# Reading an antibody interface, one substitution at a time

The target is a DUF2249 domain-containing protein from Duganella.

Target sequence: MNSALAPGASSRLLDVGGLEPPEPMVRILEALDTLAPPERLRVLIDREPVPLYRILLRNGYQYHSAVTDEQRYQVTIWLADGA

Starting antibody Fv, heavy then light, each chain numbered straight through: VH: QVQLPESGPRLVKPSETLSLTCSVSGESISILTYIWTWIRQHPGKGLEWIGNIFSPDFTDYSPSLKTRLTISIDTSKNQFYLRLNSATAADTAVYYCARGRLPFSSRPSGYTGMEVWGQGTTVTVSS VL: DIVMTQSPLSLPVTPGEPASISCRSSQSVLLGNTYNFLDWYLQKPGQSPQLLIYLASYRASGVPDRFSGSGSGTYFTLKISRVEAEDVGVYYCMQNLLVPDTFGQGTKVEIK

Folding the sequences together gives this model.
Amino acid sequence: MNSALAPGASSRLLDVGGLEPPEPMVRILEALDTLAPPERLRVLIDREPVPLYRILLRNGYQYHSAVTDEQRYQVTIWLADGA
Amino acid sequence: QVQLPESGPRLVKPSETLSLTCSVSGESISILTYIWTWIRQHPGKGLEWIGNIFSPDFTDYSPSLKTRLTISIDTSKNQFYLRLNSATAADTAVYYCARGRLPFSSRPSGYTGMEVWGQGTTVTVSS
Amino acid sequence: DIVMTQSPLSLPVTPGEPASISCRSSQSVLLGNTYNFLDWYLQKPGQSPQLLIYLASYRASGVPDRFSGSGSGTYFTLKISRVEAEDVGVYYCMQNLLVPDTFGQGTKVEIK
Repeated sequence: MNSALAPGASSRLLDVGGLEPPEPMVRILEALDTLAPPERLRVLIDREPVPLYRILLRNGYQYHSAVTDEQRYQVTIWLADGA
Repeated sequence: QVQLPESGPRLVKPSETLSLTCSVSGESISILTYIWTWIRQHPGKGLEWIGNIFSPDFTDYSPSLKTRLTISIDTSKNQFYLRLNSATAADTAVYYCARGRLPFSSRPSGYTGMEVWGQGTTVTVSS
Repeated sequence: DIVMTQSPLSLPVTPGEPASISCRSSQSVLLGNTYNFLDWYLQKPGQSPQLLIYLASYRASGVPDRFSGSGSGTYFTLKISRVEAEDVGVYYCMQNLLVPDTFGQGTKVEIK
């Protein structure tokens, strides 16, 4: 499994749980505007954000999504090389 | 009722800039709520995607047009725009603007396709 | 680029008959093992395109239930259970997973 960086990698946590659409997307995209390697953005969100995955793919980001124990999703986002 | 009329010059000379405006009526443009798209259709041909915009910082462009293409949005005027530099006869087409929902919504299928289309405007680039 | 190939390109029909149009993509448009980013559009004569189906199988608002979409990955089908005269026009599939978004060549449906 190579879903996460080594321990100690720089990361920023953004919890958008409990927010009404479109606020989760607004906050995530604002955070992505300042994301630069080697930093990762860890997003906590209440529902699987499949539409976000499409946006990430089209804009040169990579991501890893995992379900948490509380039926939430953690999506870790970083910039892809060669974009 | 939402309408998306396209406007701009109907005749463009080769090497000049093709500039079109999509005026949104019946709703306010909201950044990051909708995806705003330009599509064109060459005479007797099918549909070709040009590009789209979610916000000033998030655009997608057709790679074949990218070096000449700018799509922009002005929420204060309730409009979004197409600018295609260095026009050639190959740019002659009917141009459509369209609106779809941005994929992030509370519904399981929050993404929708292009639900609303303009009537189209014919642009001729005479060689 | 993902190439979208439609079949047939011309489909003459009699009102009341079923109709079926296929769309094949050169690579998968399935994301997350769940969602296929594949739309169907109809362009009636002299009109702008209109959305029929999104995400392969969801009918757009106001689209009659005689239209249905199915398929996954690289092969998709639009079915019209009973064609009506108002259904004539050119049908396009489109993928919007990867840039550039790409349309199929179109299938012209007409009354024979």

The effect of every substitution here is inferred from how a structure prediction model scores the interface, so structures and outcomes alike are computed, not measured.

## The first heavy loop and the third light loop

We begin with a variant that carries heavy L32V, in CDR-H1, and light D101N, in CDR-L3. It is inferior by the score, and the starting design stays as the reference. In that reference, heavy L32 rests against target V26 and L29, while light D101 forms a salt bridge with target R58. In the variant, neither new side chain is placed with confidence. Asparagine has no charge to offer an arginine, which probably costs something, but the two substitutions arrive together and can't be separated.

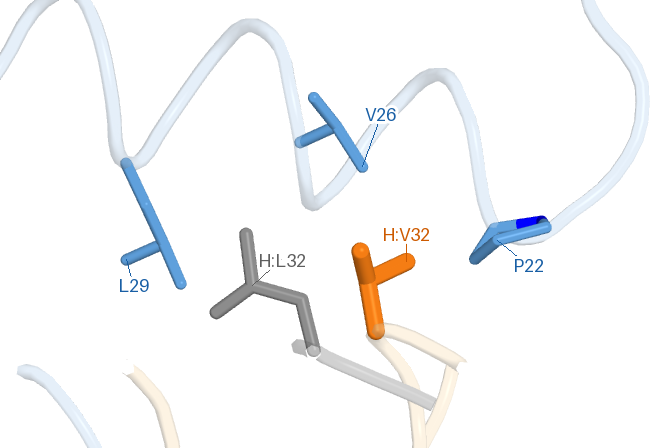
Heavy L32V, with the variant laid onto the earlier design's pose, near target P22, V26 and L29; the old side chain is gray, the new one orange and the target's residues blue. Here and below, any dashes link polar atoms that lie close in one sampled model; the text follows the consensus of the predictions, so the two can differ.

The next variant stays in CDR-L3 and joins light L97W/L98I. Predicted binding is reduced, so the reference is unchanged. Light L97 only grazes target R54, L57 and R58, and light L98 only grazes R58. The model can't settle either replacement. Tryptophan is much larger than leucine, so crowding is a fair guess for L97W, though no more than that.

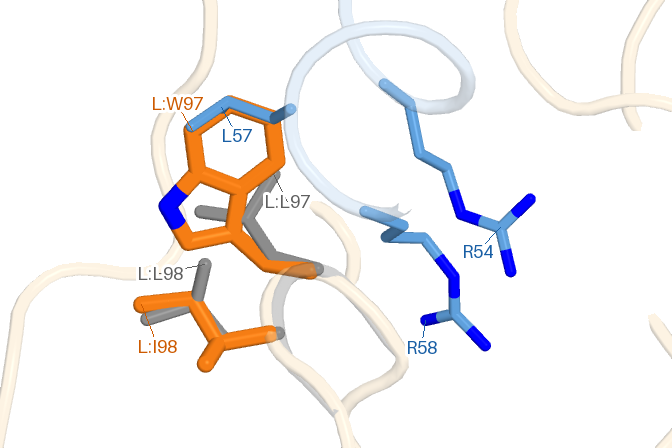
Light L97W and L98I, with the variant laid onto the earlier design's pose, near target R54, L57 and R58.

## The second heavy loop and its neighbours

Now three heavy substitutions at once: N52Q and F58Y in CDR-H2, and F104H in CDR-H3. Predicted binding is essentially unchanged, and the reference is kept. Heavy N52 gives up its hydrogen bond to target R58, since Q52 merely brushes that residue. Y58 still sits against target L29 and adds hydrogen bonds to the L29 backbone and to D33. F104 covers target P24, M25, I45 and P49, whereas H104 reaches only P22. Gains and losses plausibly cancel, with the polar hydroxyl of Y58 making up for contacts lost elsewhere.

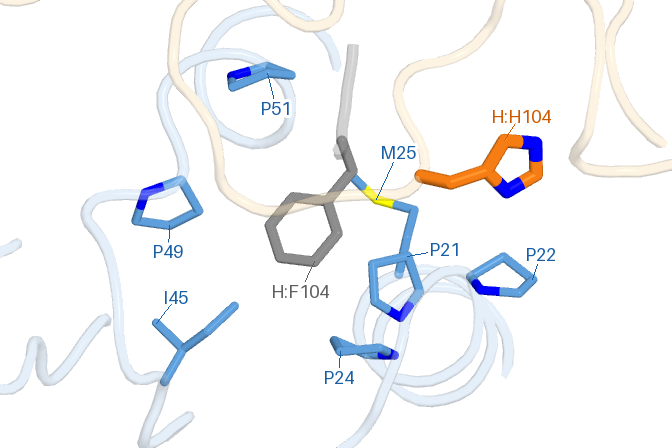
Heavy F104H near target P21, P22, P24, M25, I45, P49 and P51.

The following variant combines heavy F54L, in CDR-H2, with light L31Q in CDR-L1 and light N96Y in CDR-L3. It is expected to hurt, and nothing carries forward. Heavy F54 lightly touches target I55, light L31 lies against target Y53 and R54, and the backbone of light N96 hydrogen-bonds to R54 and R58. None of the three new side chains has a trustworthy position. Glutamine is more polar than leucine, so L31Q may weaken a greasy contact, but the share of each substitution is unknown.

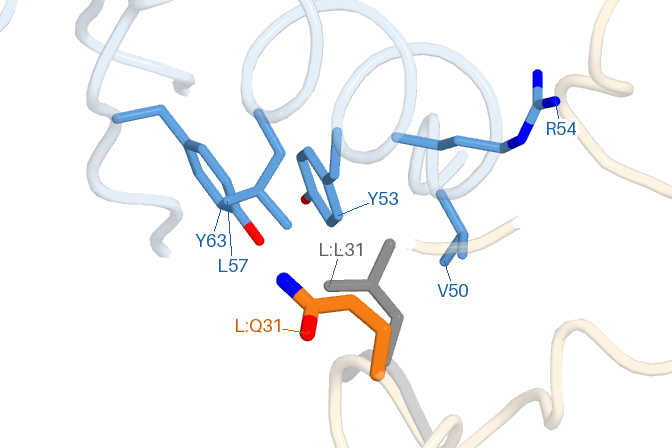
Light L31Q, with the variant laid onto the earlier design's pose, near target V50, Y53, R54, L57 and Y63.

## Around heavy 104

Here we have heavy F104W with light L97F. The variant is inferior by the score, and the reference stands. Heavy F104 has its broad contact with target P24, M25, I45 and P49, and light L97 has its glancing one with R54, L57 and R58. Both replacements are aromatic, and both are left without a reliable pose. Each is bulkier than the residue it replaces, so lack of room is a reasonable inference.

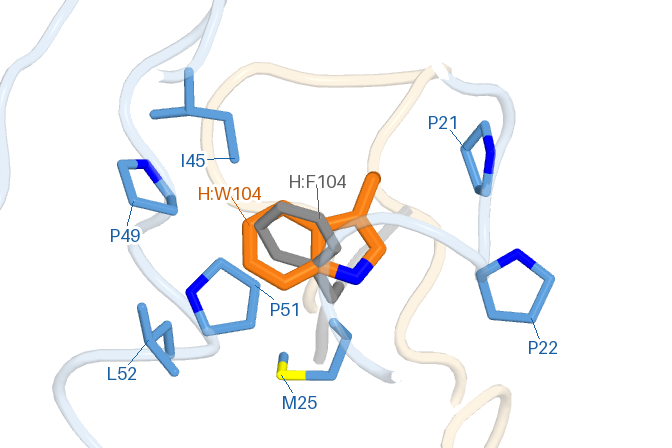
Heavy F104W near target P21, P22, M25, I45, P49, P51 and L52.

Another heavy trio comes next: L32G in CDR-H1, D60E in CDR-H2 and F104Y in CDR-H3. Predicted binding is reduced, and the reference remains. L32 loses its whole side chain, and with it the means to cover target V26 and L29. D60, which pairs with target R58 in a salt bridge, becomes a longer acid of the same charge. Since none of the new residues is confidently placed, the missing bulk at 32 is only one possible reason.

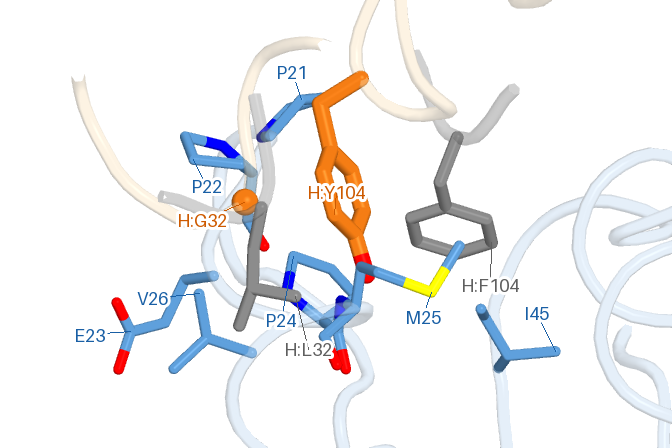
Heavy F104Y and L32G, with the variant laid onto the earlier design's pose, near target P21, P22, E23, P24, M25, V26 and I45.

The next variant pairs heavy F104Y with heavy T112E, both in CDR-H3. It is superior by the score and becomes the new reference. Y104 now lies against target P21, P22 and P24, a setting that probably suits an aromatic ring. Position 112 has no lasting contact with the target before or after. Light L31 gains target L57, while heavy L32 loses L29. Because the two substitutions come together, the tyrosine can't claim the gain for itself.

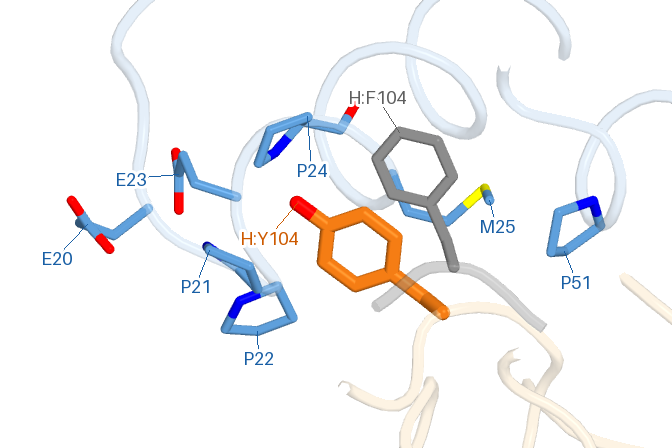
Heavy F104Y near target E20, P21, P22, E23, P24, M25 and P51.

## CDR-H2 over the target's helices

From this reference, a variant takes heavy F54E and light L97Q. It is expected to hurt badly, and both are dropped. Heavy F54 now sits against target L29 and I55, two greasy residues, and light L97 still only skims R54, L57 and R58. The model has no firm position for either new side chain. A charged glutamate is a poor match for leucine and isoleucine, which likely contributes, though L97Q is present too.

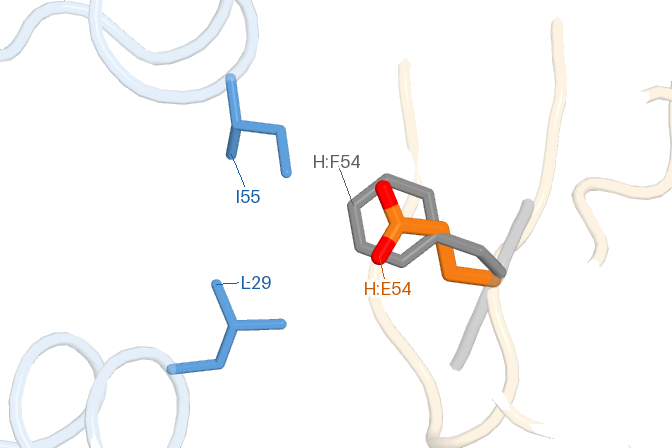
Heavy F54E, with the variant laid onto the earlier design's pose, near target L29 and I55.

Next come heavy T33Q, in CDR-H1, and heavy D57G, in CDR-H2. Predicted binding is greatly improved, and this variant is the reference from here. Heavy D57 had been close to target D33, acid facing acid, and glycine removes that charge. Relief from repulsion is the likeliest reading. Q33 also finds target P22, where T33 had no steady partner, while heavy P56 gains L29 and D33, and heavy F58 gains Y61. The share owed to each substitution stays open.

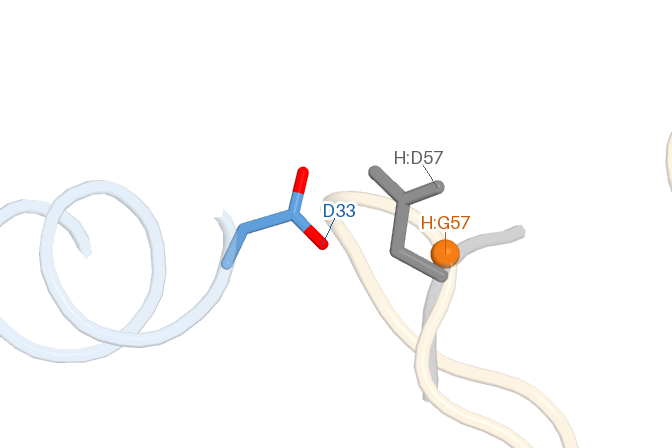
Heavy D57G near target D33.

## Along the third heavy loop

We turn to heavy L102I together with light L97A. The variant is far inferior by the score, so the reference is kept. Heavy L102 rests on target L29, and light L97 skims R54 and R58. Neither replacement is modelled with confidence. Isoleucine is about as greasy and as large as leucine, and L97 makes little contact to begin with, so the contacts don't explain so large a drop.

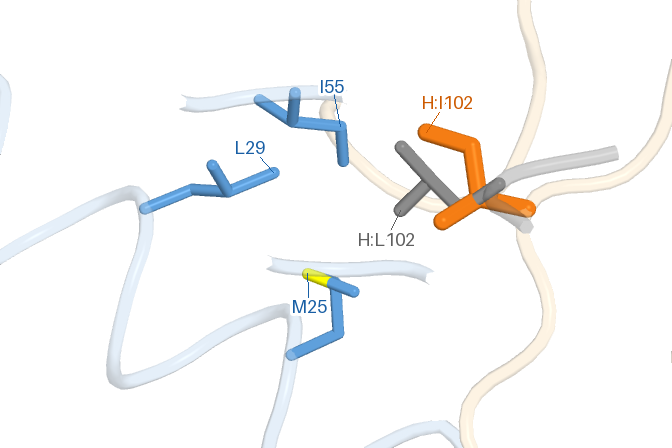
Heavy L102I, with the variant laid onto the earlier design's pose, near target M25, L29 and I55.

Three heavy substitutions follow: F58Y in CDR-H2, with P103I and Y111D in CDR-H3. Predicted binding falls sharply, and none is carried on. F58 touches target L29, L32, D33 and Y61, and Y58 keeps only L29. P103 leans on target P51 and I55, while I103 just reaches P51. Y111 has a light touch on target R54 that D111 loses; aspartate is perhaps too short to replace it, despite a charge that should suit arginine. Heavy P56 also leaves L29 and D33, D60 loses a hydrogen bond to N59, and L32 regains L29.

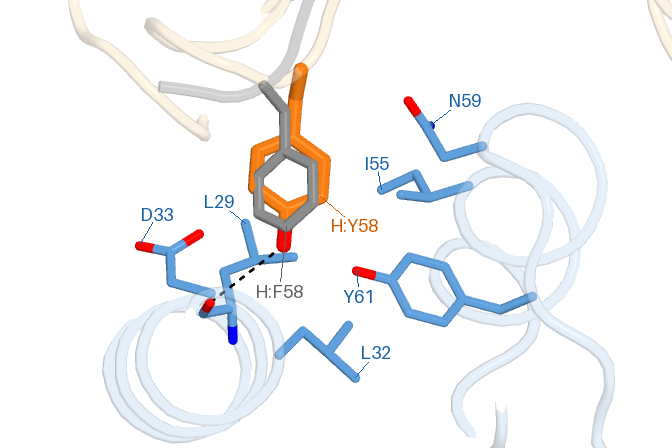
Heavy F58Y near target L29, L32, D33, I55, N59 and Y61.

Heavy L32G/P103I is the next pair, spanning CDR-H1 and CDR-H3. It is inferior by the score, and the reference doesn't move. G32 only skims target P22 and V26, where L32 rested on V26, and I103 again just reaches P51. The whole pose shifts: heavy F54 finds M25, F58 swaps Y61 for N59, D60 packs against R58, and P56 loses L29 and D33. With contacts both won and lost, the cause isn't clear from the structure.

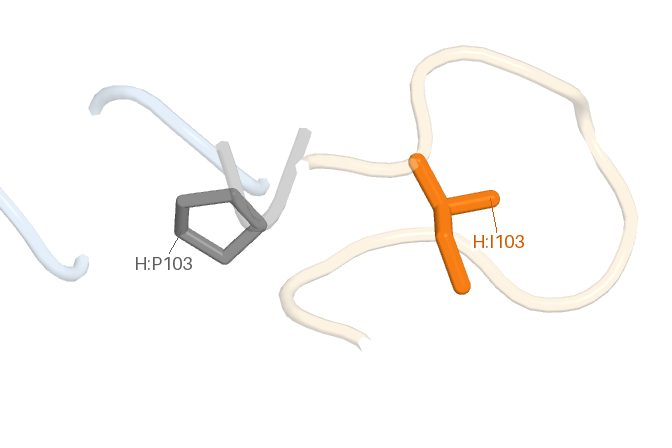
Heavy P103I, with the old binder laid onto the new pose; no target residue is close enough to be drawn.

A further variant holds heavy F58Y, L102P and Y111D. It is expected to hurt severely, and the reference stays. Y58 covers target L29, I55 and N59, so that position is still well occupied. P102 gives up L29 for a faint touch on P51, and D111 has no steady contact. Proline is smaller than leucine and more rigid, which may explain part of the loss at 102, but Y111D is here as well.

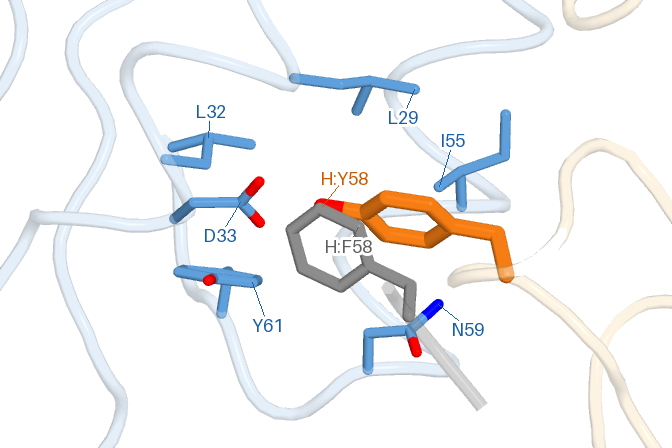
Heavy F58Y near target L29, L32, D33, I55, N59 and Y61.

Now the neighbours change together, heavy L102P/P103I. Predicted binding is much reduced, and both are set aside. P102 again trades target L29 for a faint touch on P51. I103 does find company, with M25, L52 and I55, and the pose shifts so that heavy Y104 meets R47 and Y111 meets P51. In exchange, heavy N52 loses its hydrogen bond to R58, and P56 loses L29 and D33. A stiffer loop at 102 may be to blame, though the pair isn't split.

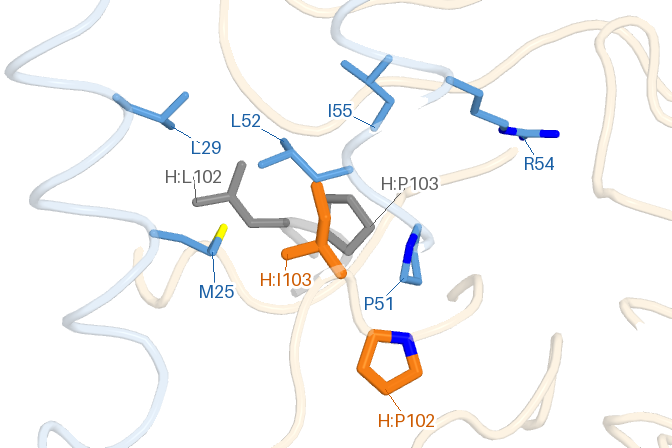
Heavy P103I and L102P near target M25, L29, P51, L52, R54 and I55.

The next variant joins heavy R101I to P103I. It is inferior by the score, and the reference holds. Heavy 101 has no steady contact with the target in either form. I103 moves from target P51 and I55 to P22 and M25, still greasy ground. Heavy P56 leaves L29 and D33, and D60 loses its hydrogen bond to N59. Those losses may matter, but they don't show which substitution is responsible.

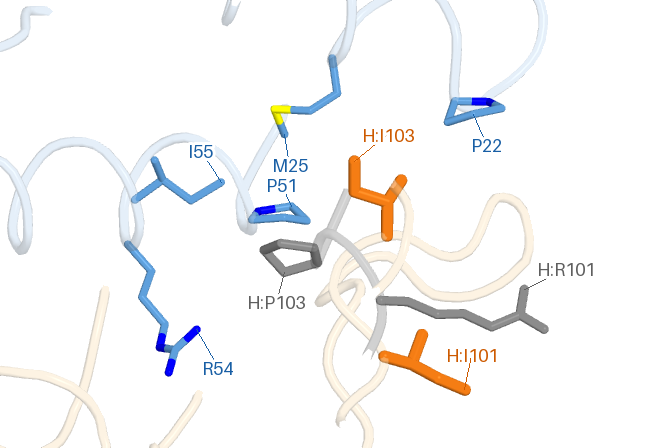
Heavy P103I and R101I near target P22, M25, P51, R54 and I55.

## Across both chains

Heavy L32G and P103I come back, this time with M114E, also in CDR-H3. The variant is superior by the score, and all three substitutions enter the reference. G32 and I103 still make only faint contacts, and heavy 114 has no steady one before or after. The pose shifts, with heavy F54 moving from target I55 to M25 and F58 gaining I55 and N59, while P56 again loses L29 and D33. The same pair without M114E ranks below the old reference, so the difference comes from M114E in this setting. The contacts don't say how; an effect within the antibody itself is one possibility.

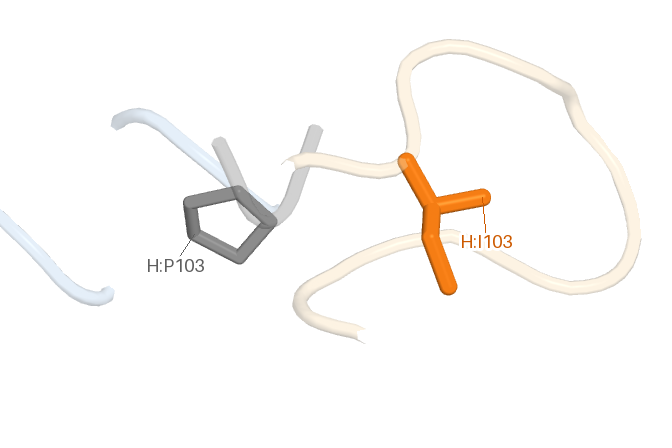
Heavy P103I, with the old binder laid onto the new pose; no target residue is close enough to be drawn.

Against this reference we have heavy F58Y/Y111D. Predicted binding is strongly reduced, and the reference stays. Y58 touches the same target residues as F58: L29, I55 and N59. Y111, however, packs against target R54, and D111 loses that contact. The lost aromatic surface is therefore the more natural suspect, though not a proven one. Heavy Y104 also leaves P22 and P51, and S109 leaves V50, while F54 gains I55, L102 gains P51 and the S105 backbone bonds to that of E48.

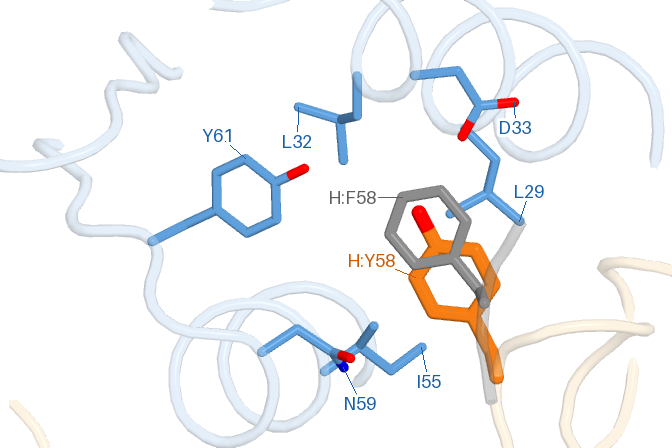
Heavy F58Y near target L29, L32, D33, I55, N59 and Y61.

Then heavy G32V, in CDR-H1, meets light Y35W, in CDR-L1. The variant is far inferior by the score, and neither substitution is kept. V32 actually gains contact with target P22 and V26, and W35 still rests on V50. Elsewhere, heavy F54 gives up M25 and L29 for I55, F58 loses I55, and L102 gains P51. Extra bulk may push neighbouring residues out of place, but the contacts can't say which substitution does it.

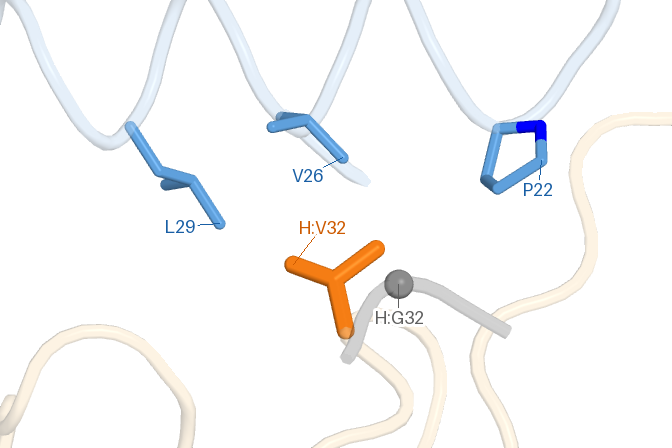
Heavy G32V near target P22, V26 and L29.

The best design overall is thus the one with G32, I103 and E114, built on Y104, E112, Q33 and G57. All its changes are in the heavy chain, and it is predicted to be far better than the start.

Final design, heavy then light: VH: QVQLPESGPRLVKPSETLSLTCSVSGESISIGQYIWTWIRQHPGKGLEWIGNIFSPGFTDYSPSLKTRLTISIDTSKNQFYLRLNSATAADTAVYYCARGRLIYSSRPSGYEGEEVWGQGTTVTVSS VL: DIVMTQSPLSLPVTPGEPASISCRSSQSVLLGNTYNFLDWYLQKPGQSPQLLIYLASYRASGVPDRFSGSGSGTYFTLKISRVEAEDVGVYYCMQNLLVPDTFGQGTKVEIK

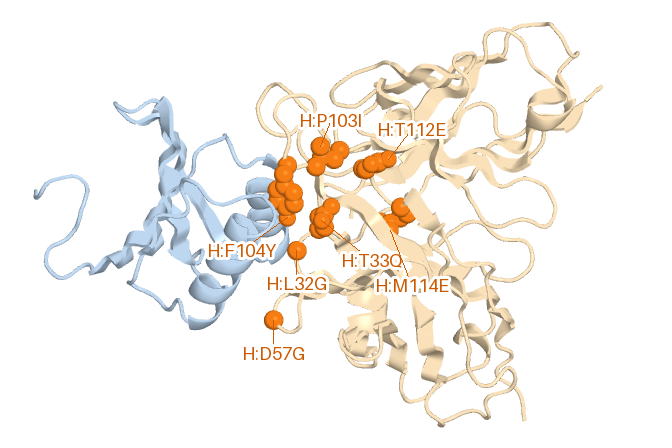
The whole final complex, with the target pale blue, the binder pale orange and the side chains that differ from the start shown as orange spheres.

## What this target wants from a binder

The predictions favor aromatic side chains on the target's greasy helix surface. Heavy F54 covers M25 and L29, and heavy F58 covers L29, I55 and N59. Leucine or glutamate at 54 appears only in weaker variants. Tyrosine at 58 is tolerated in one combination and sits in three much weaker ones, each of which also carries Y111D. Keeping heavy Y111 against R54 therefore looks wise.

Target R58 calls for acids and hydrogen bonds: heavy D60 and light D101 make salt bridges to it, and heavy N52 and the light N96 backbone add hydrogen bonds. Near target D33, the lesson is to avoid another acid, as the change from D57 to glycine suggests.

Heavy 104 faces P21, P22, M25 and P51, and tyrosine serves there in the best design, although it also appears in a weaker combination. On the light chain, L31, Y35 and F37 cover Y53, R54 and V50, and every variant that alters the light chain is predicted to be weaker, always with more than one substitution in play. Light L97 is best left alone, and so is heavy L102, where both isoleucine and proline come with large losses.

Heavy 32 and 103 depend on their surroundings: glycine and isoleucine pay off only alongside E114, a residue that never steadily touches the target. So judge a substitution in its setting, and test it alone before giving it credit.